Tuning a minibinder against a Streptomyces YbaK domain protein

The starting design is a 64-residue minibinder that lays its first helix across a largely hydrophobic patch on the target and pairs its first strand with one of the target's own. That target is a YbaK/aminoacyl-tRNA synthetase-associated domain-containing protein from Streptomyces, possibly just one domain of it. Nothing here is measured in a lab: every structure and every effect is computed.

Target sequence: MRGHPASEAAKCIVLRVKVDRRTTRHVLAVVPGDRRVDLAAVRALFAARYAGFSDPETAERLARAAPGTVLPFSFDPGLELVADPDVVARPRLYFNAARLDRSLLISGADYERLAKPRIERIAAPAPG

Starting binder: QDVVFEIAKELARKMYRQPGVKSIELTMFSKDKPSRVILNRKKENGKIKVFIYLDGEIFIIELE

Modelled complex:
């Protein structure tokens, strides 16, 4: 087990966002590891009818990774990268490196420069 | 180390398309042992290269 707080981890989740009957968008949502994705905020962000988790096959294809190993980078133009501001503000940002026994550390600033995410408040507050 | 190298290659490909990103430093943890991974974007002889420094070795990624 790594000795870093969950708040410093990048939790990466592929979402399906159904804007209307004809338009579905896929989003790689990146939030702090101790927070959940605020699906209502994502739905509102896209003015969509629905926002929820992608099916596993689609998520693995678009993210080029198995669940639990998804990187906070999009390598597919059909996968829009959206990160919570608290992710890019971290001086130390951890994420898994395609295997559960491997992790990588990057500054939030370097992550933002390299990944160029759309930055939006998509992390839900910690449960009270 | 081959899975970390595959990730470093994907990040290097991303760096090719971003001329404002010159150097990225990462620390890899394997069984709690840290190693540094450094990606440097350089232009040599008119070609863009990304150098991957991993565990004392250097790998070069080029556009084809």
């Amino acid at each position: 087990m790594r000795g870093h707080p969950a708040s410093e981890a990048a939790k990466c989740i592929v979402l399906r966002v159904k804007v209307d009957r004809r338009t579905t968008r896929h989003v790689l949502a990146v939030v702090p590891g101790d927070r959940r994705v605020d699906l209502a905020a994502v739905r509102a962000l896209f003015a969509a009818r629905y926002a929820g988790f992608s099916d596993p096959e689609t998520a693995e294809r678009l993210a080029r990774a198995a669940p639990g190993t998804v990187l906070p980078f999009s390598f597919d133009p059909g996968l829009e990268l959206v990160a919570d501001p608290d992710v890019v503000a971290r001086p130390r940002l951890y994420f898994n490196a395609a295997r559960l026994d491997r992790s990588l550390l990057i500054s939030g600033a370097d992550y933002e420069r390299l990944a160029k995410p759309r930055i939006e408040r998509i992390a839900a507050p910690a449960p009270g | 180390q081959d899975v970390v190298f595959e990730i470093a290659k994907e990040l290097a490909r991303k760096m090719y398309r971003q001329p404002g990103v010159k150097s990225i430093e990462l620390t890899m943890f394997s069984k709690d042992k840290p190693s540094r991974v450094i990606l440097n974007r350089k232009k040599e002889n008119g070609k863009i290269k990304v150098f991957i420094y991993l565990d004392g070795e250097i790998f070069i990624i080029e556009l084809e």

From the binder's helix, I7, L11 and M15 cover the target's L71, F73 and L114. Along the strand, the binder's T27 and F29 form backbone hydrogen bonds with the target's L105 and S103. Each step makes substitutions in the parent, the best binder so far.

Step 1 is L11N/L26F. L11 rests on the target's F73 and L114, and L26 on its L104 and I106. With this pair, predicted affinity falls. The variant cannot be placed reliably on the target. Asparagine may be too polar for its patch, or phenylalanine too bulky.

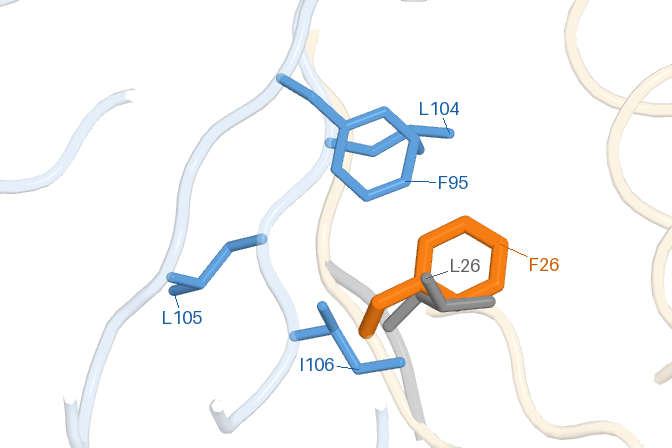
L26F overlaid on the parent's pose, with the old side chain gray, the new one orange and target residues F95, L104 and I106 blue. Each close-up shows one of several predicted models, with close polar atoms joined by dashes; the text goes by what most predictions agree on, which may be fewer bonds.

Step 2, V21W/F29S, replaces a loop valine lying against the target's R113 and a strand phenylalanine lying against its Y94 and L105. In silico, this should lower affinity. No dependable pose emerges, so crowding by tryptophan and loss of the phenylalanine ring are only candidate causes.

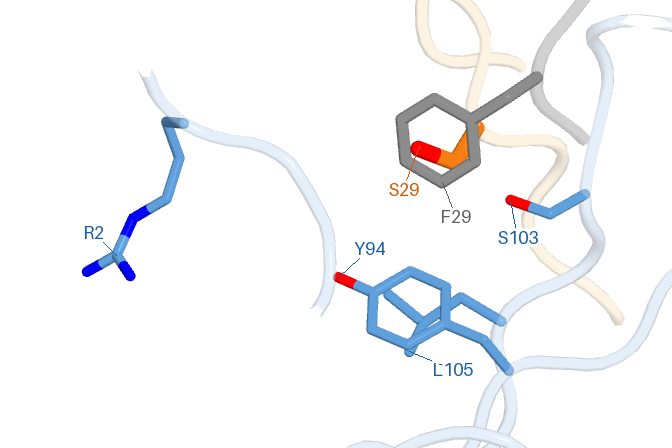
F29S beside target residues Y94, S103 and L105.

Step 3 is S23G/L26A/F29M, all in the strand. The backbone of S23 hydrogen-bonds to the target's R113, while L26 and F29 cover the target's strands. What happens to predicted binding is that it goes down. The pose is uncertain, but a floppier strand with less hydrophobic surface could be responsible.

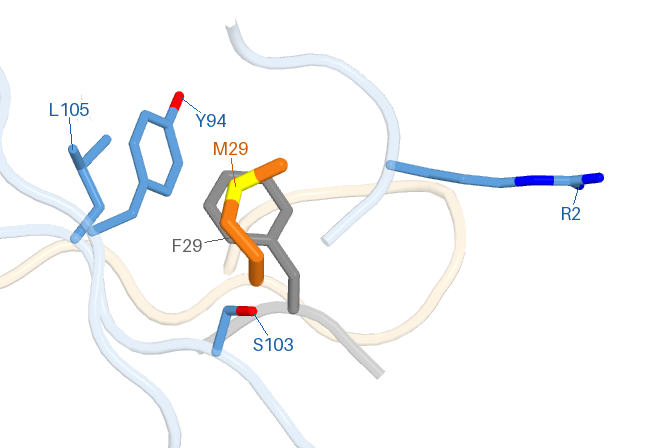
F29M beside target residues Y94, S103 and L105.

Step 4, Q1L/F29K, changes the binder's first residue, which grazes the target's R102, and again removes the ring beside the target's Y94. Afterward, the binder is expected to bind about as before, and the parent stays. With no trustworthy pose, contacts cannot explain this tolerance.

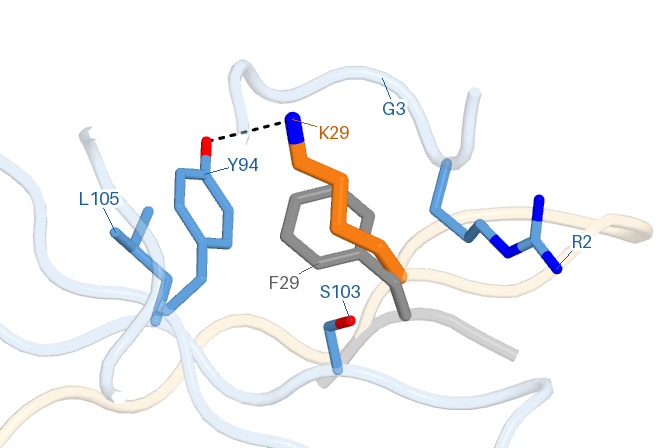
F29K near target residues R2, Y94 and L105.

Step 5 is E25F/F29K, combining the same lysine with a change at strand residue E25, which only brushes the target's L105, I106 and D110. With these substitutions, modelled affinity falls. The placement is again unclear. Comparison with step 4 points toward E25F, though Q1L is also absent.

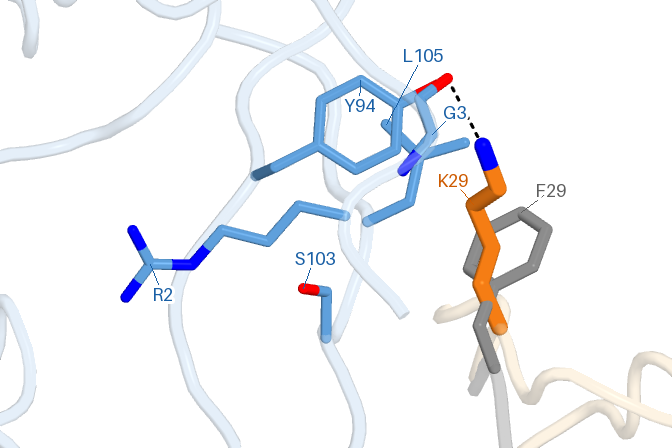
F29K with target residues Y94, S103 and L105.

Step 6, V21L, enlarges the loop residue next to the target's R113. In silico, it should leave affinity about the same, and it is not kept. Leucine also reaches the target's L114, but gains may be offset by losses elsewhere, including the binder's I7 leaving the target's A97.

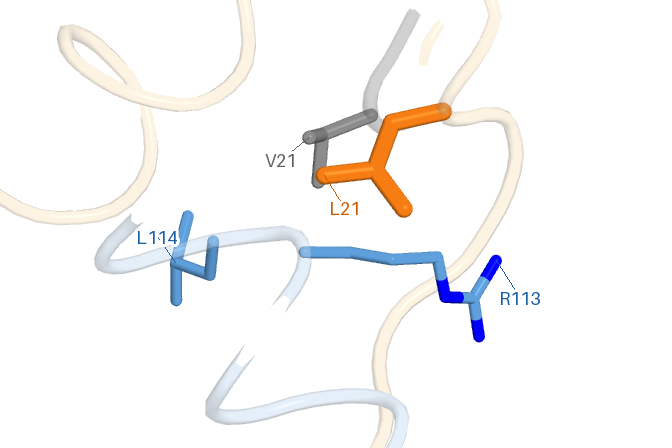
V21L beside target residues R113 and L114.

Step 7 is I24L/E25R/F29E. I24 sits against the target's D110 and L114, on the same strand as the lightly engaged E25 and the F29 ring. Computed binding goes down, and no reliable pose is found. Altered shape at 24 or either charge change could be the cause.

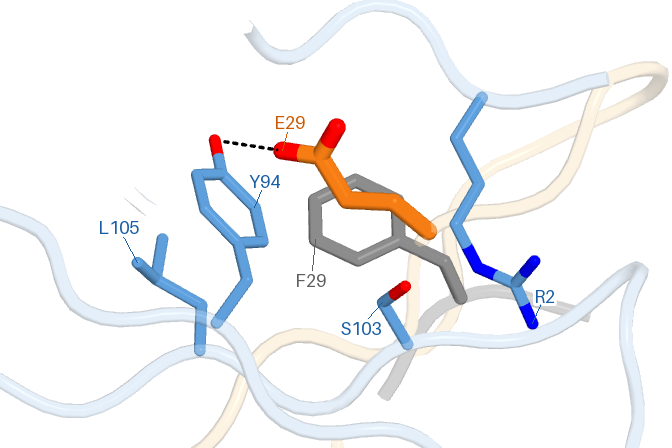
F29E beside target residues R2, Y94 and L105.

Step 8 is K14L, in the helix. The lysine touches the target's F73 and A115 and hydrogen-bonds to the backbone of its S74. After K14L, the binder is predicted to bind much tighter, and this becomes the parent. Leucine settles against the target's F73 and F75, and the binder's E25 and K31 gain backbone hydrogen bonds. A nonpolar side chain probably suits these aromatic rings well enough to outweigh lysine's lost hydrogen bond.

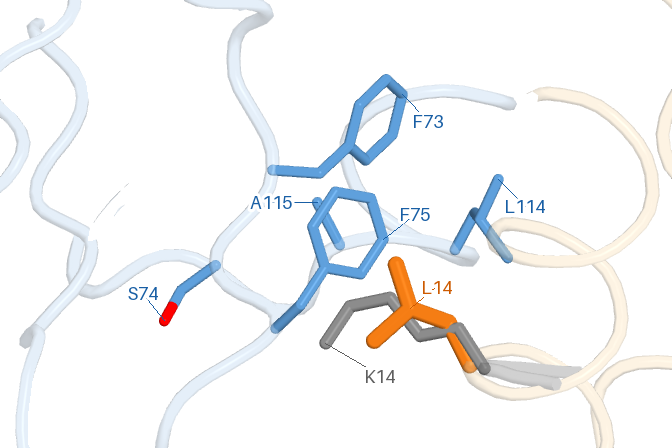
K14L among target residues F73, S74, F75 and A115.

Step 9, V3A/E10R, changes two helix residues: V3 now leans on the target's R102, and E10 on its F75. With this pair, predicted affinity rises, and both are carried forward. Alanine hardly reaches R102, while arginine keeps F75 and adds the target's R64. Arginine's longer reach is a plausible reason, but neither substitution is tested alone.

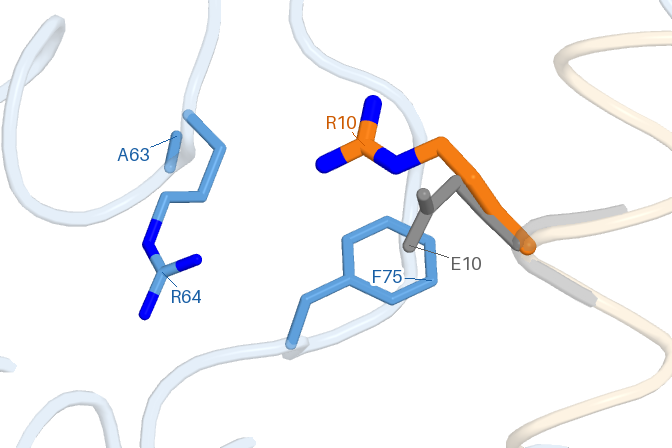
E10R beside target residues A63, R64 and F75.

Step 10, I24R, replaces the strand isoleucine that meets the target's D110 and L114. In silico, it should lower affinity sharply. No convincing pose remains. Although arginine could in principle pair with D110, the site seems to need a compact hydrophobic group against L114.

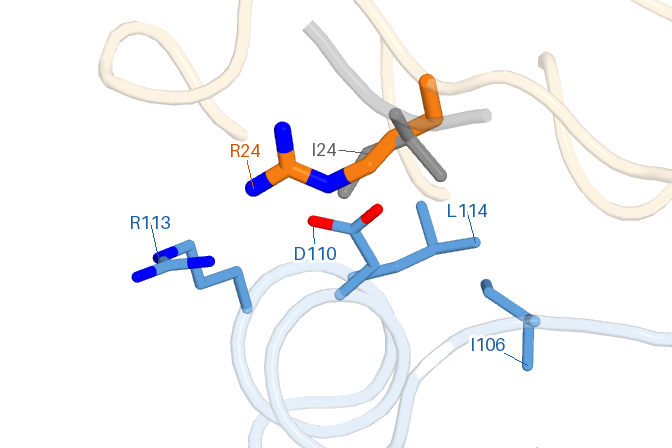
I24R among target residues I106, D110, R113 and L114.

Step 11 is M28L/F29Y/K31P. In the parent, M28 skims the target's S103 and L104, F29 holds S103 through the backbone, and loop residue K31 touches the target's D101 and shares a backbone hydrogen bond with it. Predicted binding goes up, making this the parent. L28 sits against L104, and Y29 keeps its backbone bond while contacting the target's H4, Y94 and L105. Proline still touches D101 without the hydrogen bond. Snugger packing along the strand may explain the gain, though the credit cannot be divided.

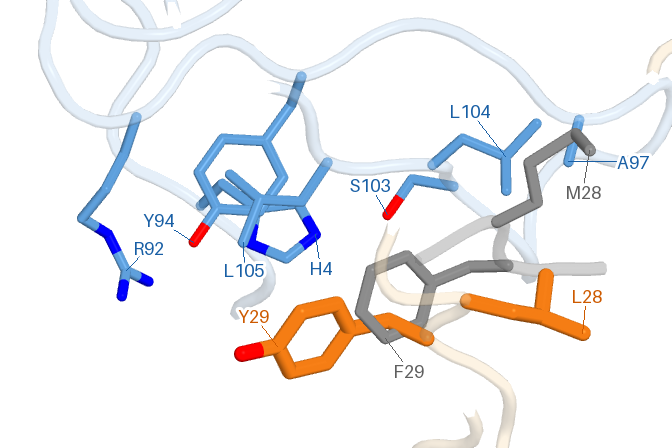
F29Y and M28L near target residues H4, Y94, L104 and L105, with the old binder overlaid on the new pose.

Step 12 is R10W/S23Y/L26F. R10 now hydrogen-bonds to the backbone of the target's A63 and R64, S23 bonds to its R113, and L26 nestles among its F95, L104 and I106. After these substitutions, the binder is expected to bind far more loosely. The pose is unresolved. Tryptophan may forfeit arginine's hydrogen bonds, and L26F, shared with step 1, may overfill its site.

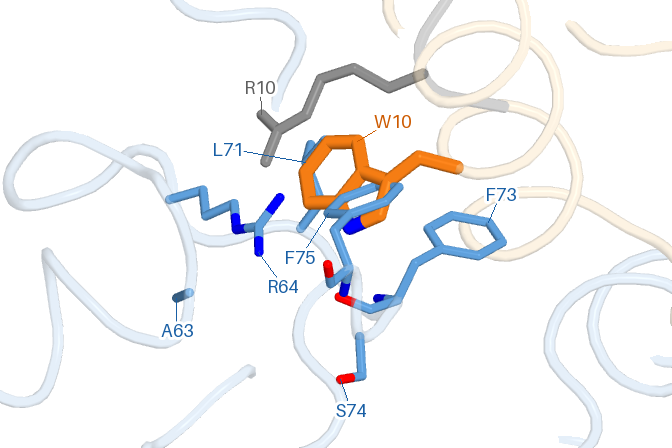
R10W overlaid on the parent's pose, near target residues A63, R64 and F75.

Step 13 is V21I/K43V. V21 contacts the target's R113, while K43, on the binder's second strand, has no lasting target contact. With both changed, expected affinity stays about where it was, and the parent stands. Isoleucine picks up the target's L114 as the binder's M15 loses it, perhaps an even trade.

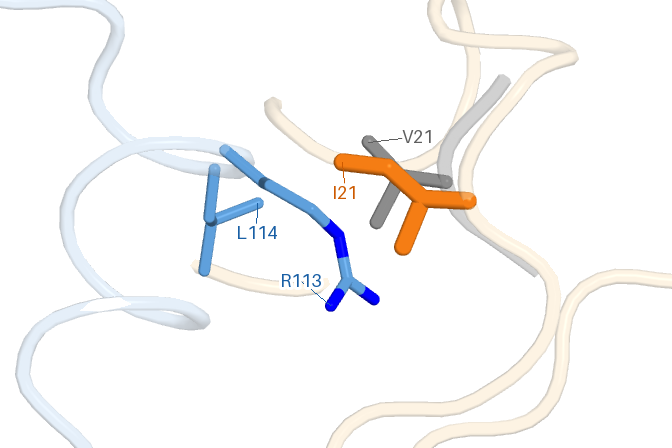
V21I beside target residues R113 and L114.

Step 14, S30T, adds a methyl group to a loop serine in glancing contact with the target's D101 and R102. In silico, this should lower affinity. Threonine grazes only D101, and the binder's I7 loses the target's L104. The branched side chain may shift the loop and disturb the fit.

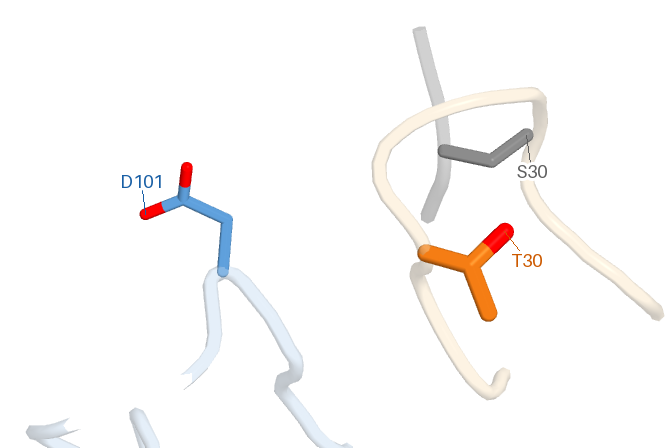
S30T near target residue D101, with the old binder overlaid on the new pose.

Step 15 makes V21I alone, next to the target's R113. Modelled binding essentially stays put, and so does the parent. Isoleucine keeps R113, while the binder's M15 and I24 lose the target's L114. Valine, leucine and isoleucine appear roughly interchangeable here.

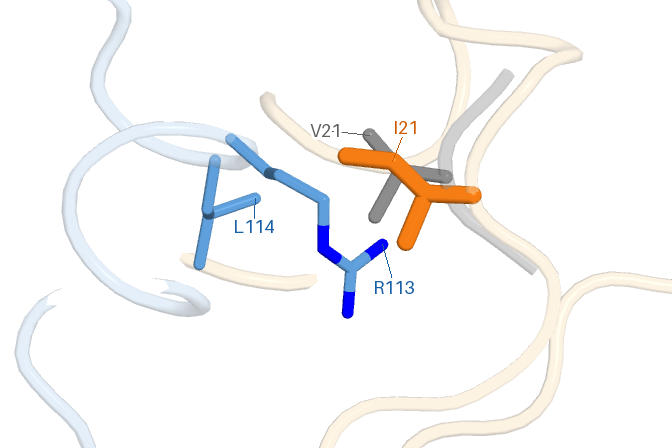
V21I with target residues R113 and L114.

Step 16, E25P, alters the strand residue that lightly touches the target's L105, I106 and D110. After E25P, the binder is predicted to bind more loosely. Proline still brushes I106 and D110, but the binder's I7 loses the target's A97 and L104, and its L26 loses the target's F95. Proline probably distorts the strand, with effects beyond its own position.

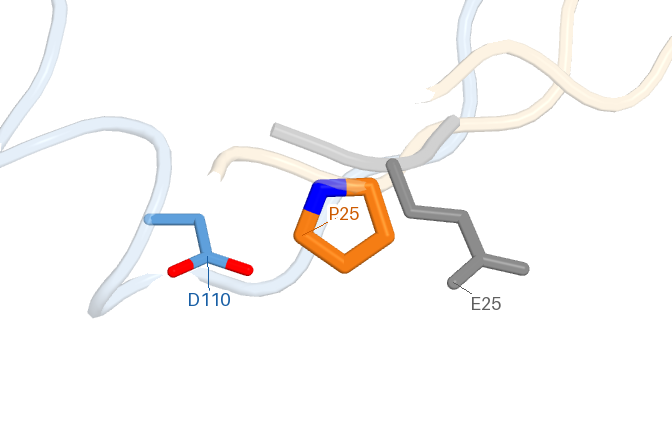
E25P beside target residue D110.

The best design comes from step 11. It carries V3A/E10R/K14L/M28L/F29Y/K31P and is predicted to bind far more tightly than the start, with a confidently modelled interface.

Final binder: QDAVFEIAKRLARLMYRQPGVKSIELTLYSPDKPSRVILNRKKENGKIKVFIYLDGEIFIIELE

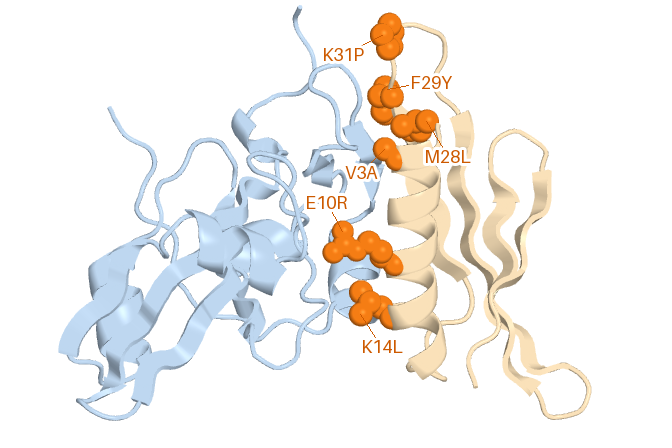
The final complex, with the target pale blue, the binder pale orange and side chains that differ from the start as orange spheres.

The predictions favor a hydrophobic helix face beside a paired strand. On the binder's helix, I7, L11, L14 and M15 cover the target's L71, F73, F75 and L114, with leucine at 14 the clearest single gain. Arginine at 10, which arrives together with V3A, reaches the target's backbone at A63 and R64. On the binder's strand, the favored design has aliphatic side chains at 24, 26 and 28, backbone pairing at 27 and 29, and a tyrosine at 29 against the target's Y94, although a ring there is not shown to be essential. Position 21 accepts valine, leucine or isoleucine.

The predictions argue against lysine at binder position 14, arginine at 24, proline at 25 and threonine at 30. A polar residue at 11 and a larger or smaller one at 26 also look risky, though that evidence comes only from combined substitutions.